The starting design is a 123-residue nanobody that has no well-defined modelled position on its target, an HTH cro/C1-type domain-containing protein. The structures and binding effects described here may be plausible, but they are computed, not measured.

Target sequence: MNEAIKTAIDFVGSQARLGKACGVSQAAVGKWLNGKAKPSPEKVPLIVKATKGLVKNYELRPDLPNLFRKPRSAA

Starting nanobody: QVKLEESGGGSVQAGGSLRLSCAASGHLSSNYIMGWFRQVPGKEREGVARIHRPSDITWYADSVRDRFTISQDNAKNTVYLQMNSLKLEDTAIYYCTLKGISRSSGGDDPKVWGQGTQVTVSS

Computed backbone of the complex, before any changes:
């Protein structure tokens, strides 16, 4: 289960509401939540925006560090 | 084990203001979303506003954006809904909610609802 997606769903109120914010179906969000699919890179910024930055891009796709770099304090 | 106590509802003239309060008590996590839903009898309930603790990040329904402001007092575990420029359409029962956020969700979702408070806007 993707914990970042769970947080996004809880913040916006439902899978359907997150889906509407991202231009996808409720079923697609359900697949993100259950780990059966990952949000595509173009959907990641929409999820971040829908949560007003509560959910971070690197939390949604930690497998894509070249696209979504996690900040480091020593950098 | 979390309890929500709502207050501040009542009657007000159109264009007026009201402030709702919701105090949470019991064993609270450090990471949760509090907010408000409202329901007009015979219609589906709708989300109004949400705020995240501890970040203070907020969300508003389009119908209340720029008129309502949600805020929190962490020392009192209390969330406030400031409702300005009230319209007849804002007449509803307003419910406070709390939902914990946990990365290690091994149990039930601790979604909590208040008992509701009536807001009536008159001309």
């Amino acid at each position: 289960m993707n914990e970042a997606i769970k947080t996004a769903i809880d913040f916006v109120g439902s899978q359907a509401r997150l889906g509407k914010a991202c231009g996808v179906s409720q079923a697609a969000v359900g697949k993100w939540l259950n780990g059966k699919a990952k949000p595509s890179p173009e959907k990641v910024p929409l999820i971040v925006k829908a949560t007003k930055g509560l959910v971070k891009n690197y939390e949604l796709r930690p497998d894509l560090p070249n696209l979504f770099r996690k900040p480091r304090s020593a950098a | 084990q979390v309890k929500l106590e709502e207050s501040g509802g009542g009657s007000v003239q159109a264009g007026g203001s009201l402030r709702l309060s919701c105090a949470a008590s019991g064993h609270l996590s450090s990471n949760y979303i509090m907010g408000w839903f409202r329901q007009v009898p015979g219609k589906e309930r709708e989300g109004v506003a949400r705020i995240h603790r501890p970040s203070d990040i907020t969300w508003y329904a389009d119908s209340v954006r720029d008129r309502f402001t949600i805020s929190q007092d962490n020392a009192k575990n209390t969330v406030y809904l400031q409702m300005n420029s009230l319209k007849l359409e804002d007449t509803a029962i307003y419910y406070c909610t709390l939902k914990g956020i946990s990365r290690s969700s091994g149990g039930d979702d601790p979604k909590v609802w208040g008992q509701g408070t009536q807001v009536t806007v008159s001309s």

Residues are numbered sequentially along each chain, not by an antibody scheme. Every substitution is in the binder, and each variant is compared with the baseline, the best design up to that point.

## Leucine at 102

Is leucine in place of Ser102 harmful or helpful to the complex?

Prediction: Neither; it is roughly neutral. With either residue at this CDR3 position, the binder's placement is uncertain, so there are no contacts to compare. The starting design remains the baseline.

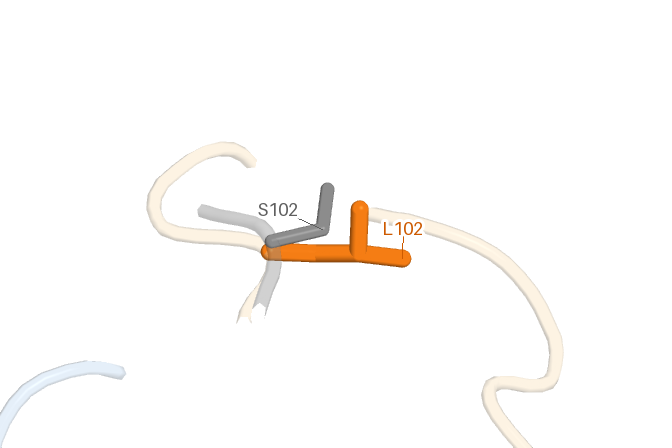
Leucine in place of Ser102, with no target residue near enough to draw; close-ups show the old side chain in gray, the new in orange and target residues in blue. In every panel, a dashed line is a polar contact in that particular model; the text counts only contacts that most of the models share.

## Phenylalanine at 33

Does phenylalanine in place of Ile33 damage the interface?

Prediction: No, it likely benefits binding. The binder now takes a defined position, with this CDR1 ring against the target's Asp10, Phe11 and Leu54. A broad, nonpolar ring plausibly covers the hydrophobic surface of the latter two better than isoleucine can. Phe33 joins the baseline.

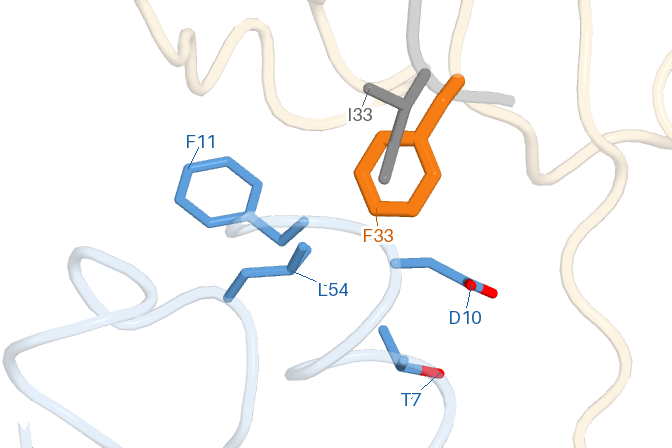
Phenylalanine in place of Ile33, with target Thr7, Asp10, Phe11 and Leu54.

## Tyrosine at 102

Does tyrosine in place of Ser102 make the binder bind better?

Prediction: No, binding stays about the same. Serine only grazes target Glu3, whereas tyrosine rests against target Thr7. Meanwhile, binder Arg103 loses its salt bridge to target Glu59, so gain and loss may cancel. Ser102 stays.

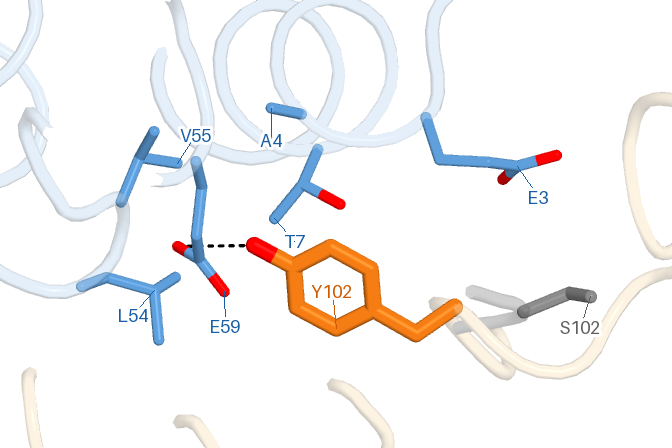
Tyrosine in place of Ser102, with target Glu3, Ala4, Thr7, Leu54, Val55 and Glu59.

## Tyrosine at 99

Does the variant with tyrosine in place of Lys99 hold the target more tightly?

Prediction: Seemingly not; its grip loosens greatly. In CDR3, Lys99 lies against target Asp10, although it is also near the similarly charged target Lys6. With tyrosine, the binder has no clear placement. A slender, positive side chain probably suits the acidic Asp10 better than a bulky, neutral ring. Lys99 stays.

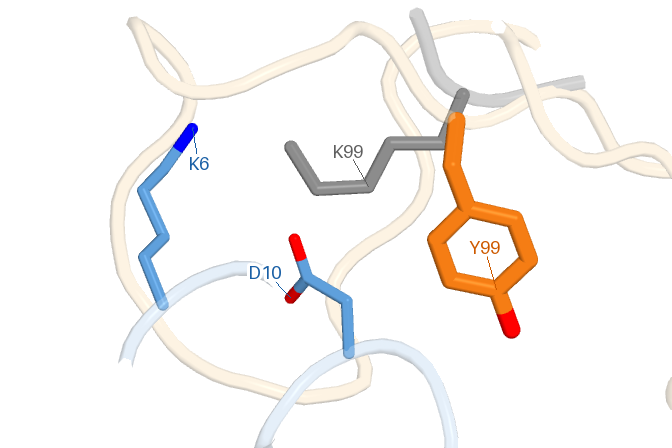
Tyrosine in place of Lys99, overlaid on the baseline pose with target Lys6 and Asp10.

## Isoleucine at 59

Is isoleucine in place of Trp59 worth having?

Prediction: Probably not; binding is expected to fall sharply. This CDR2 tryptophan covers target Phe11 and Val12, and the modelled arrangement becomes unreliable without it. Isoleucine is also hydrophobic, which suggests that the ring's reach and flat face matter. Trp59 is kept.

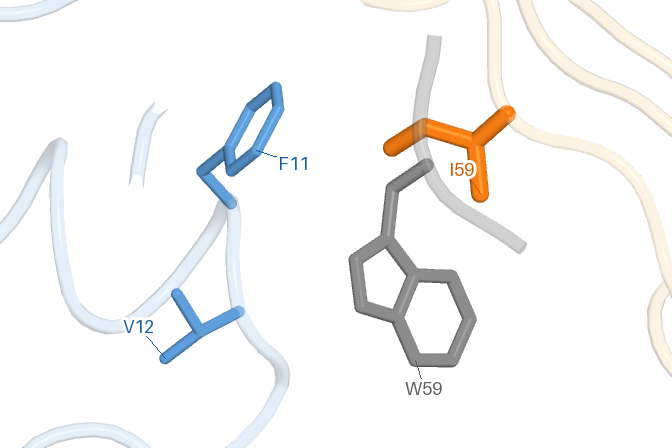
Isoleucine in place of Trp59, with target Phe11 and Val12.

## Tyrosine at 106

Is tyrosine in place of Gly106 harmful or helpful to the complex?

Prediction: Harmful. The glycine, in CDR3, just brushes target Glu3, and the tyrosine variant has no settled position. So faint a contact explains little, but the loop may need glycine's flexibility or small size. Gly106 remains.

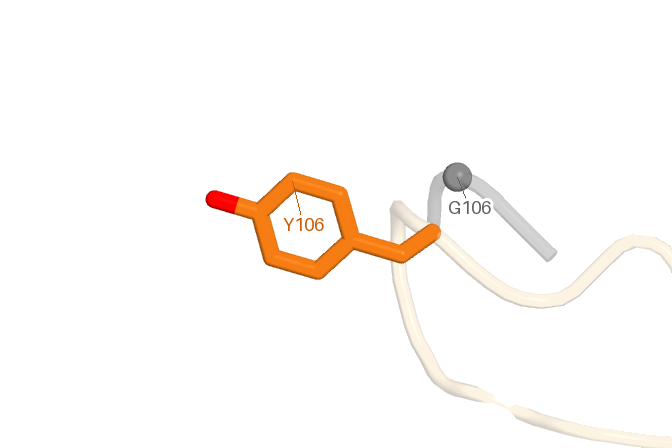
Tyrosine in place of Gly106, with no target residue near enough to draw.

## Leucine at 52

Does leucine in place of His52 damage the interface?

Prediction: Yes, binding likely suffers badly. His52, in CDR2, sits against target Leu54. Pairing two leucines sounds reasonable, yet the binder can no longer be placed reliably. Histidine's flat shape or polar nitrogens may supply something leucine lacks. His52 stays.

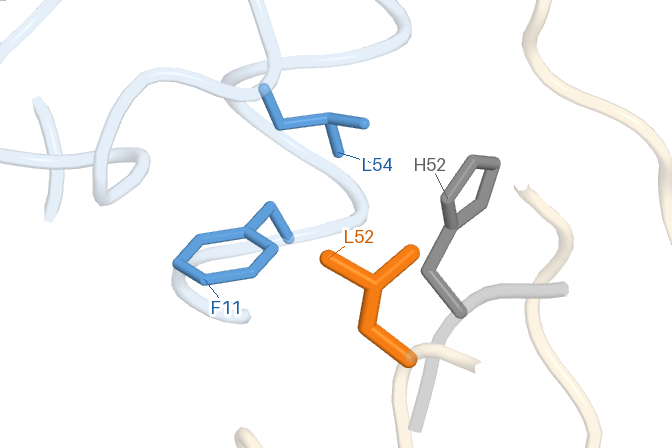
Leucine in place of His52, with target Phe11 and Leu54.

## Valine at 58

Does valine in place of Thr58 improve binding?

Prediction: No, binding is about the same. Both residues make a backbone hydrogen bond from CDR2 to target Lys52. Valine has nearly threonine's shape without its hydroxyl, so that group appears dispensable. The baseline keeps Thr58.

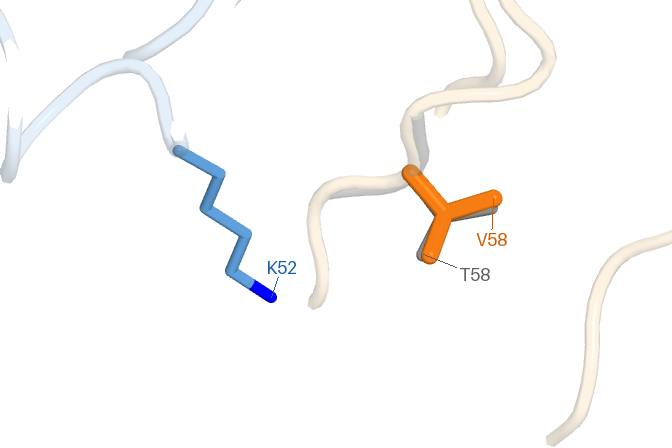
Valine in place of Thr58, with target Lys52.

## Arginine at 99

Does the variant with arginine in place of Lys99 hold on more tightly?

Prediction: Seemingly not; its grip is far weaker. Lysine's contact with target Asp10 gives way to an uncertain pose, even though the positive charge is preserved. Since tyrosine also fares poorly, the space beside target Lys6 and Asp10 may be too narrow for a broad end group. Lys99 is retained.

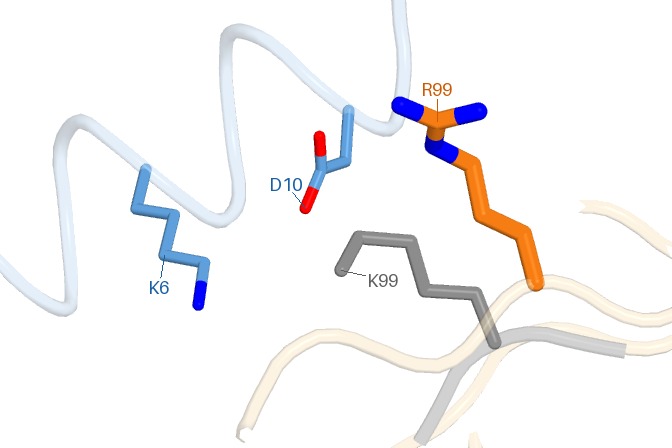
Arginine in place of Lys99, with target Lys6 and Asp10.

## Valine at 104

Would valine in place of Ser104 be worth it?

Prediction: Not for binding; little change is expected. This CDR3 serine skims target Glu3, while valine makes no consistent contact. Binder Lys99 gains a salt bridge to target Asp10, but the design as a whole does no better. Ser104 stays.

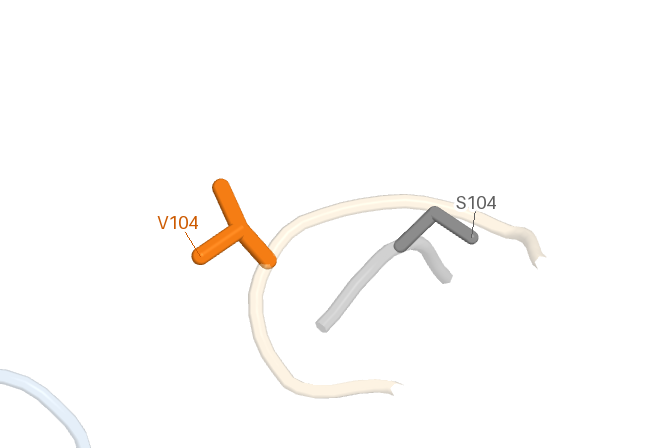
Valine in place of Ser104, with the two binders overlaid and no target residue near enough to draw.

## Tyrosine at 33

Is tyrosine in place of Phe33 harmful or helpful to the complex?

Prediction: Very harmful. Phenylalanine nestles among target Asp10, Phe11 and Leu54, and one added hydroxyl leaves the binder's position unresolved. That group may crowd the site or be buried without a hydrogen-bond partner. With isoleucine also poorer, the site seems to prefer a nonpolar ring. Phe33 stays.

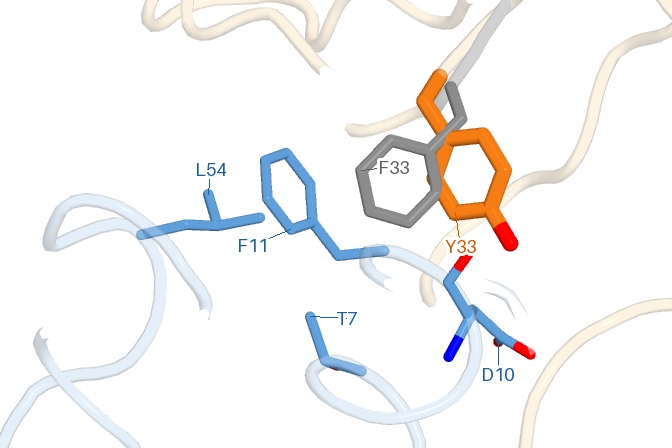
Tyrosine in place of Phe33, overlaid on the baseline pose with target Thr7, Asp10, Phe11 and Leu54.

## Aspartate at 103

Does aspartate in place of Arg103 damage the interface?

Prediction: No, it likely benefits binding greatly. Arginine's salt bridge from CDR3 to target Glu59 disappears, and aspartate has no lasting contact of its own. However, the binder shifts: its Lys99 forms a salt bridge to target Asp10, and its Ile101 and Ser104 make backbone hydrogen bonds to target Lys6.

The benefit appears indirect. The old salt bridge may have held the loop in a less productive position, and a negative charge may better suit the neighborhood of target Lys6. Asp103 enters the baseline.

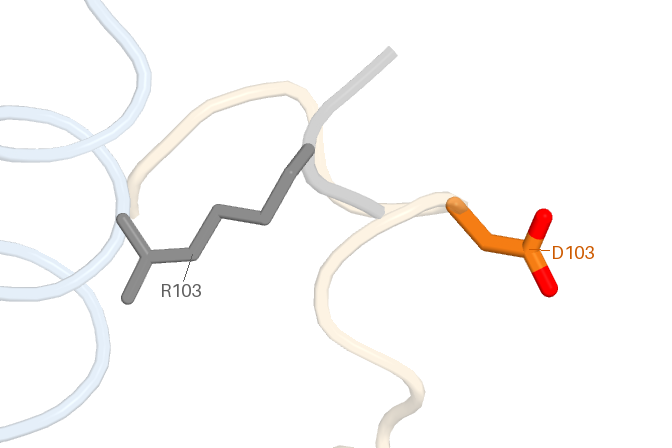
Aspartate in place of Arg103, with the two binders overlaid and no target residue near enough to draw.

## Positions 55, 101 and 102

Do threonine in place of Ser55, leucine in place of Ile101 and threonine in place of Ser102 together make the binder bind better?

Prediction: Yes, binding goes up. In CDR2, Thr55 grazes target Leu54 just as serine does. In CDR3, Leu101 keeps the backbone hydrogen bond to target Lys6, while Thr102 gives up serine's faint contact with that lysine.

Elsewhere, binder Tyr32 now leans on target Asp10 and hydrogen-bonds to it, while binder Trp59 loses contact with target Val12. A small resettling around Asp10 could explain the gain, but no single substitution can be credited. All three are carried forward.

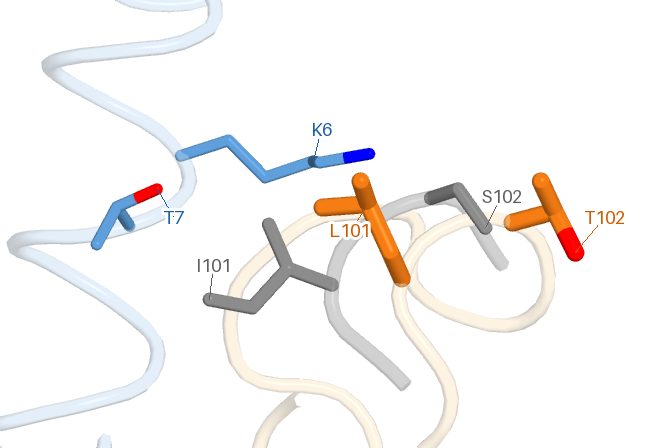
Leucine in place of Ile101 and threonine in place of Ser102, with target Lys6 and Thr7.

## Alanine at 58

Does the variant with alanine in place of Thr58 hold the target more tightly?

Prediction: Seemingly not; its grip loosens markedly. The backbone hydrogen bond to target Lys52 survives, but binder Tyr32 loses both its hydrogen bond and its packing with target Asp10, and binder Ser104 loses its backbone bond to target Lys6. Valine is tolerated on an earlier baseline, so a branched side chain here may brace the wider interface. Thr58 stays.

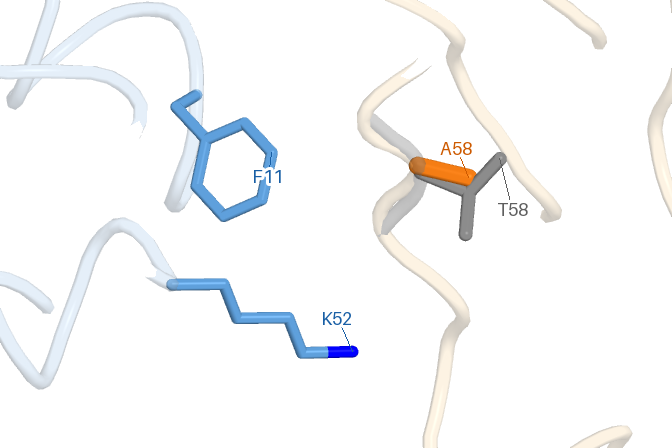
Alanine in place of Thr58, with target Phe11 and Lys52.

## Tryptophan at 32

Is tryptophan in place of Tyr32 worth having?

Prediction: Probably not; a steep fall in binding is expected. This CDR1 tyrosine both touches and hydrogen-bonds to target Asp10, whereas the tryptophan variant finds no dependable position. The larger ring probably cannot reproduce that fit and bonding geometry. Tyr32 is kept.

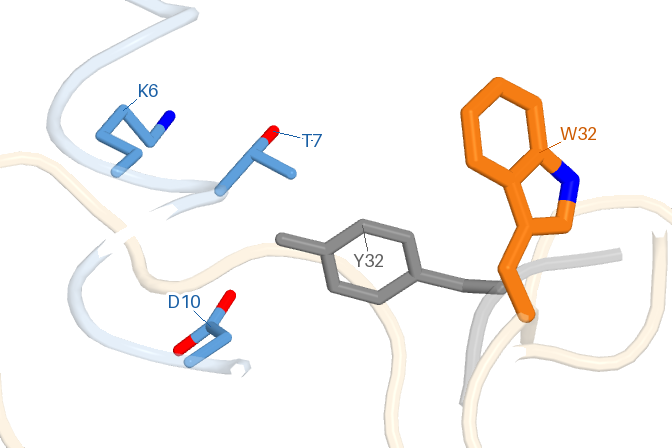
Tryptophan in place of Tyr32, with target Lys6, Thr7 and Asp10.

## Phenylalanine at 106

Is phenylalanine in place of Gly106 harmful or helpful to the complex?

Prediction: Harmful. Glycine lightly touches target Lys6, Ile9, Asp10 and Gln15, while phenylalanine presses against target Lys6, Ile9, Gln15 and Leu33. Binder Asp103 and Ser105 also gain backbone hydrogen bonds to target Lys6.

In exchange, binder Tyr32 loses its hold on target Asp10, binder Ser104 loses its backbone bond to target Lys6, and binder Lys99 comes near that lysine's positive charge. As may happen with tyrosine, the ring seems to rearrange the loop at a net cost. Gly106 stays.

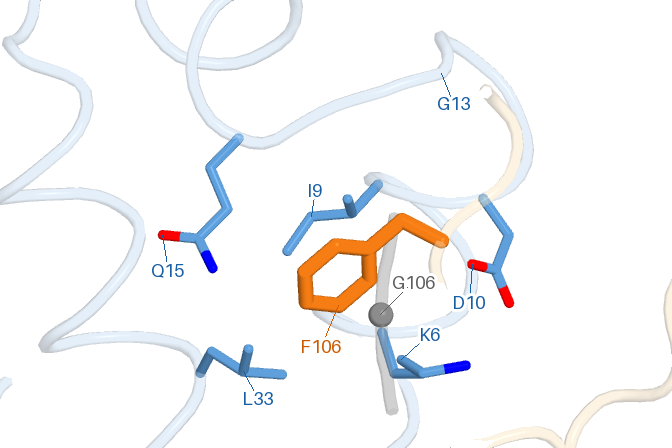
Phenylalanine in place of Gly106, with target Lys6, Ile9, Asp10, Gly13, Gln15 and Leu33.

## Glutamine at 55

Does glutamine in place of Thr55 damage the interface?

Prediction: Yes, binding likely suffers severely. Threonine only brushes target Leu54, yet with glutamine the binder's placement becomes uncertain. That light contact does not explain the loss; a short side chain such as serine or threonine may help shape CDR2. Thr55 remains.

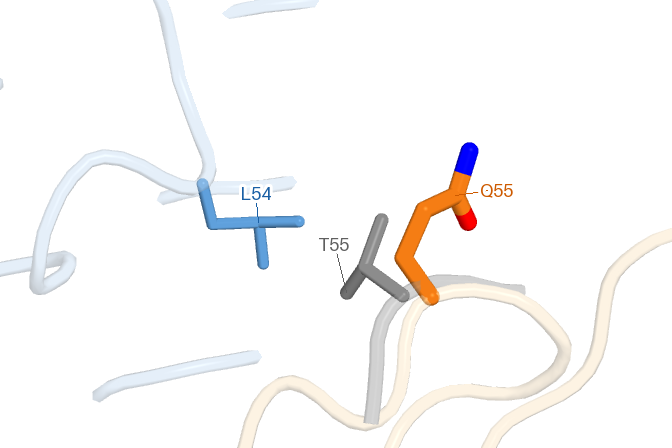
Glutamine in place of Thr55, overlaid on the baseline pose with target Leu54.

## What this target wants

The best design carries Phe33, Thr55, Leu101, Thr102 and Asp103. It is predicted to bind far better than the start, through a well-defined interface.

Final nanobody: QVKLEESGGGSVQAGGSLRLSCAASGHLSSNYFMGWFRQVPGKEREGVARIHRPTDITWYADSVRDRFTISQDNAKNTVYLQMNSLKLEDTAIYYCTLKGLTDSSGGDDPKVWGQGTQVTVSS

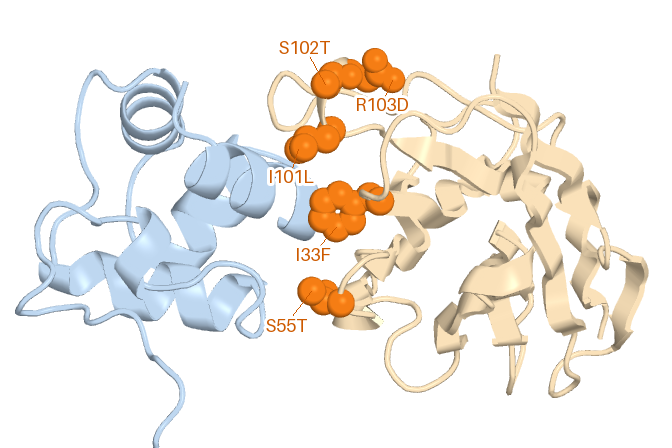
The whole final complex, with the target in pale blue, the binder in pale orange and side chains that differ from the start as orange spheres.

The predictions favor ring-shaped cover for target Phe11 and Leu54. Binder Phe33 reaches both, Trp59 lies on Phe11, and His52 lies on Leu54. Binder Ile57 also touches both, and Arg50 rests on Phe11 and hydrogen-bonds to its backbone, though neither is varied here.

They also favor well-fitted polar partners for the helical target residue Asp10: a salt bridge from binder Lys99 and hydrogen bonds from Tyr32, Ser104 and the backbone at Gly107. Backbone bonds join binder Leu101 and Ser104 to target Lys6, and binder Thr58 to target Lys52. Around these contacts, the preferred binder side chains are short at 55, branched at 58 and aspartate over arginine at 103, while 102 seems permissive.

The predictions argue against rings at binder position 106, bulkier residues at 32 and 99, a hydroxyl on Phe33, and aliphatic replacements for His52 or Trp59. Two possible repulsions remain untested, binder Arg65 near target Lys52 and binder Asp108 near target Asp10. Overall, added contacts appear worthwhile only when the network around target Asp10 and Phe11 stays intact.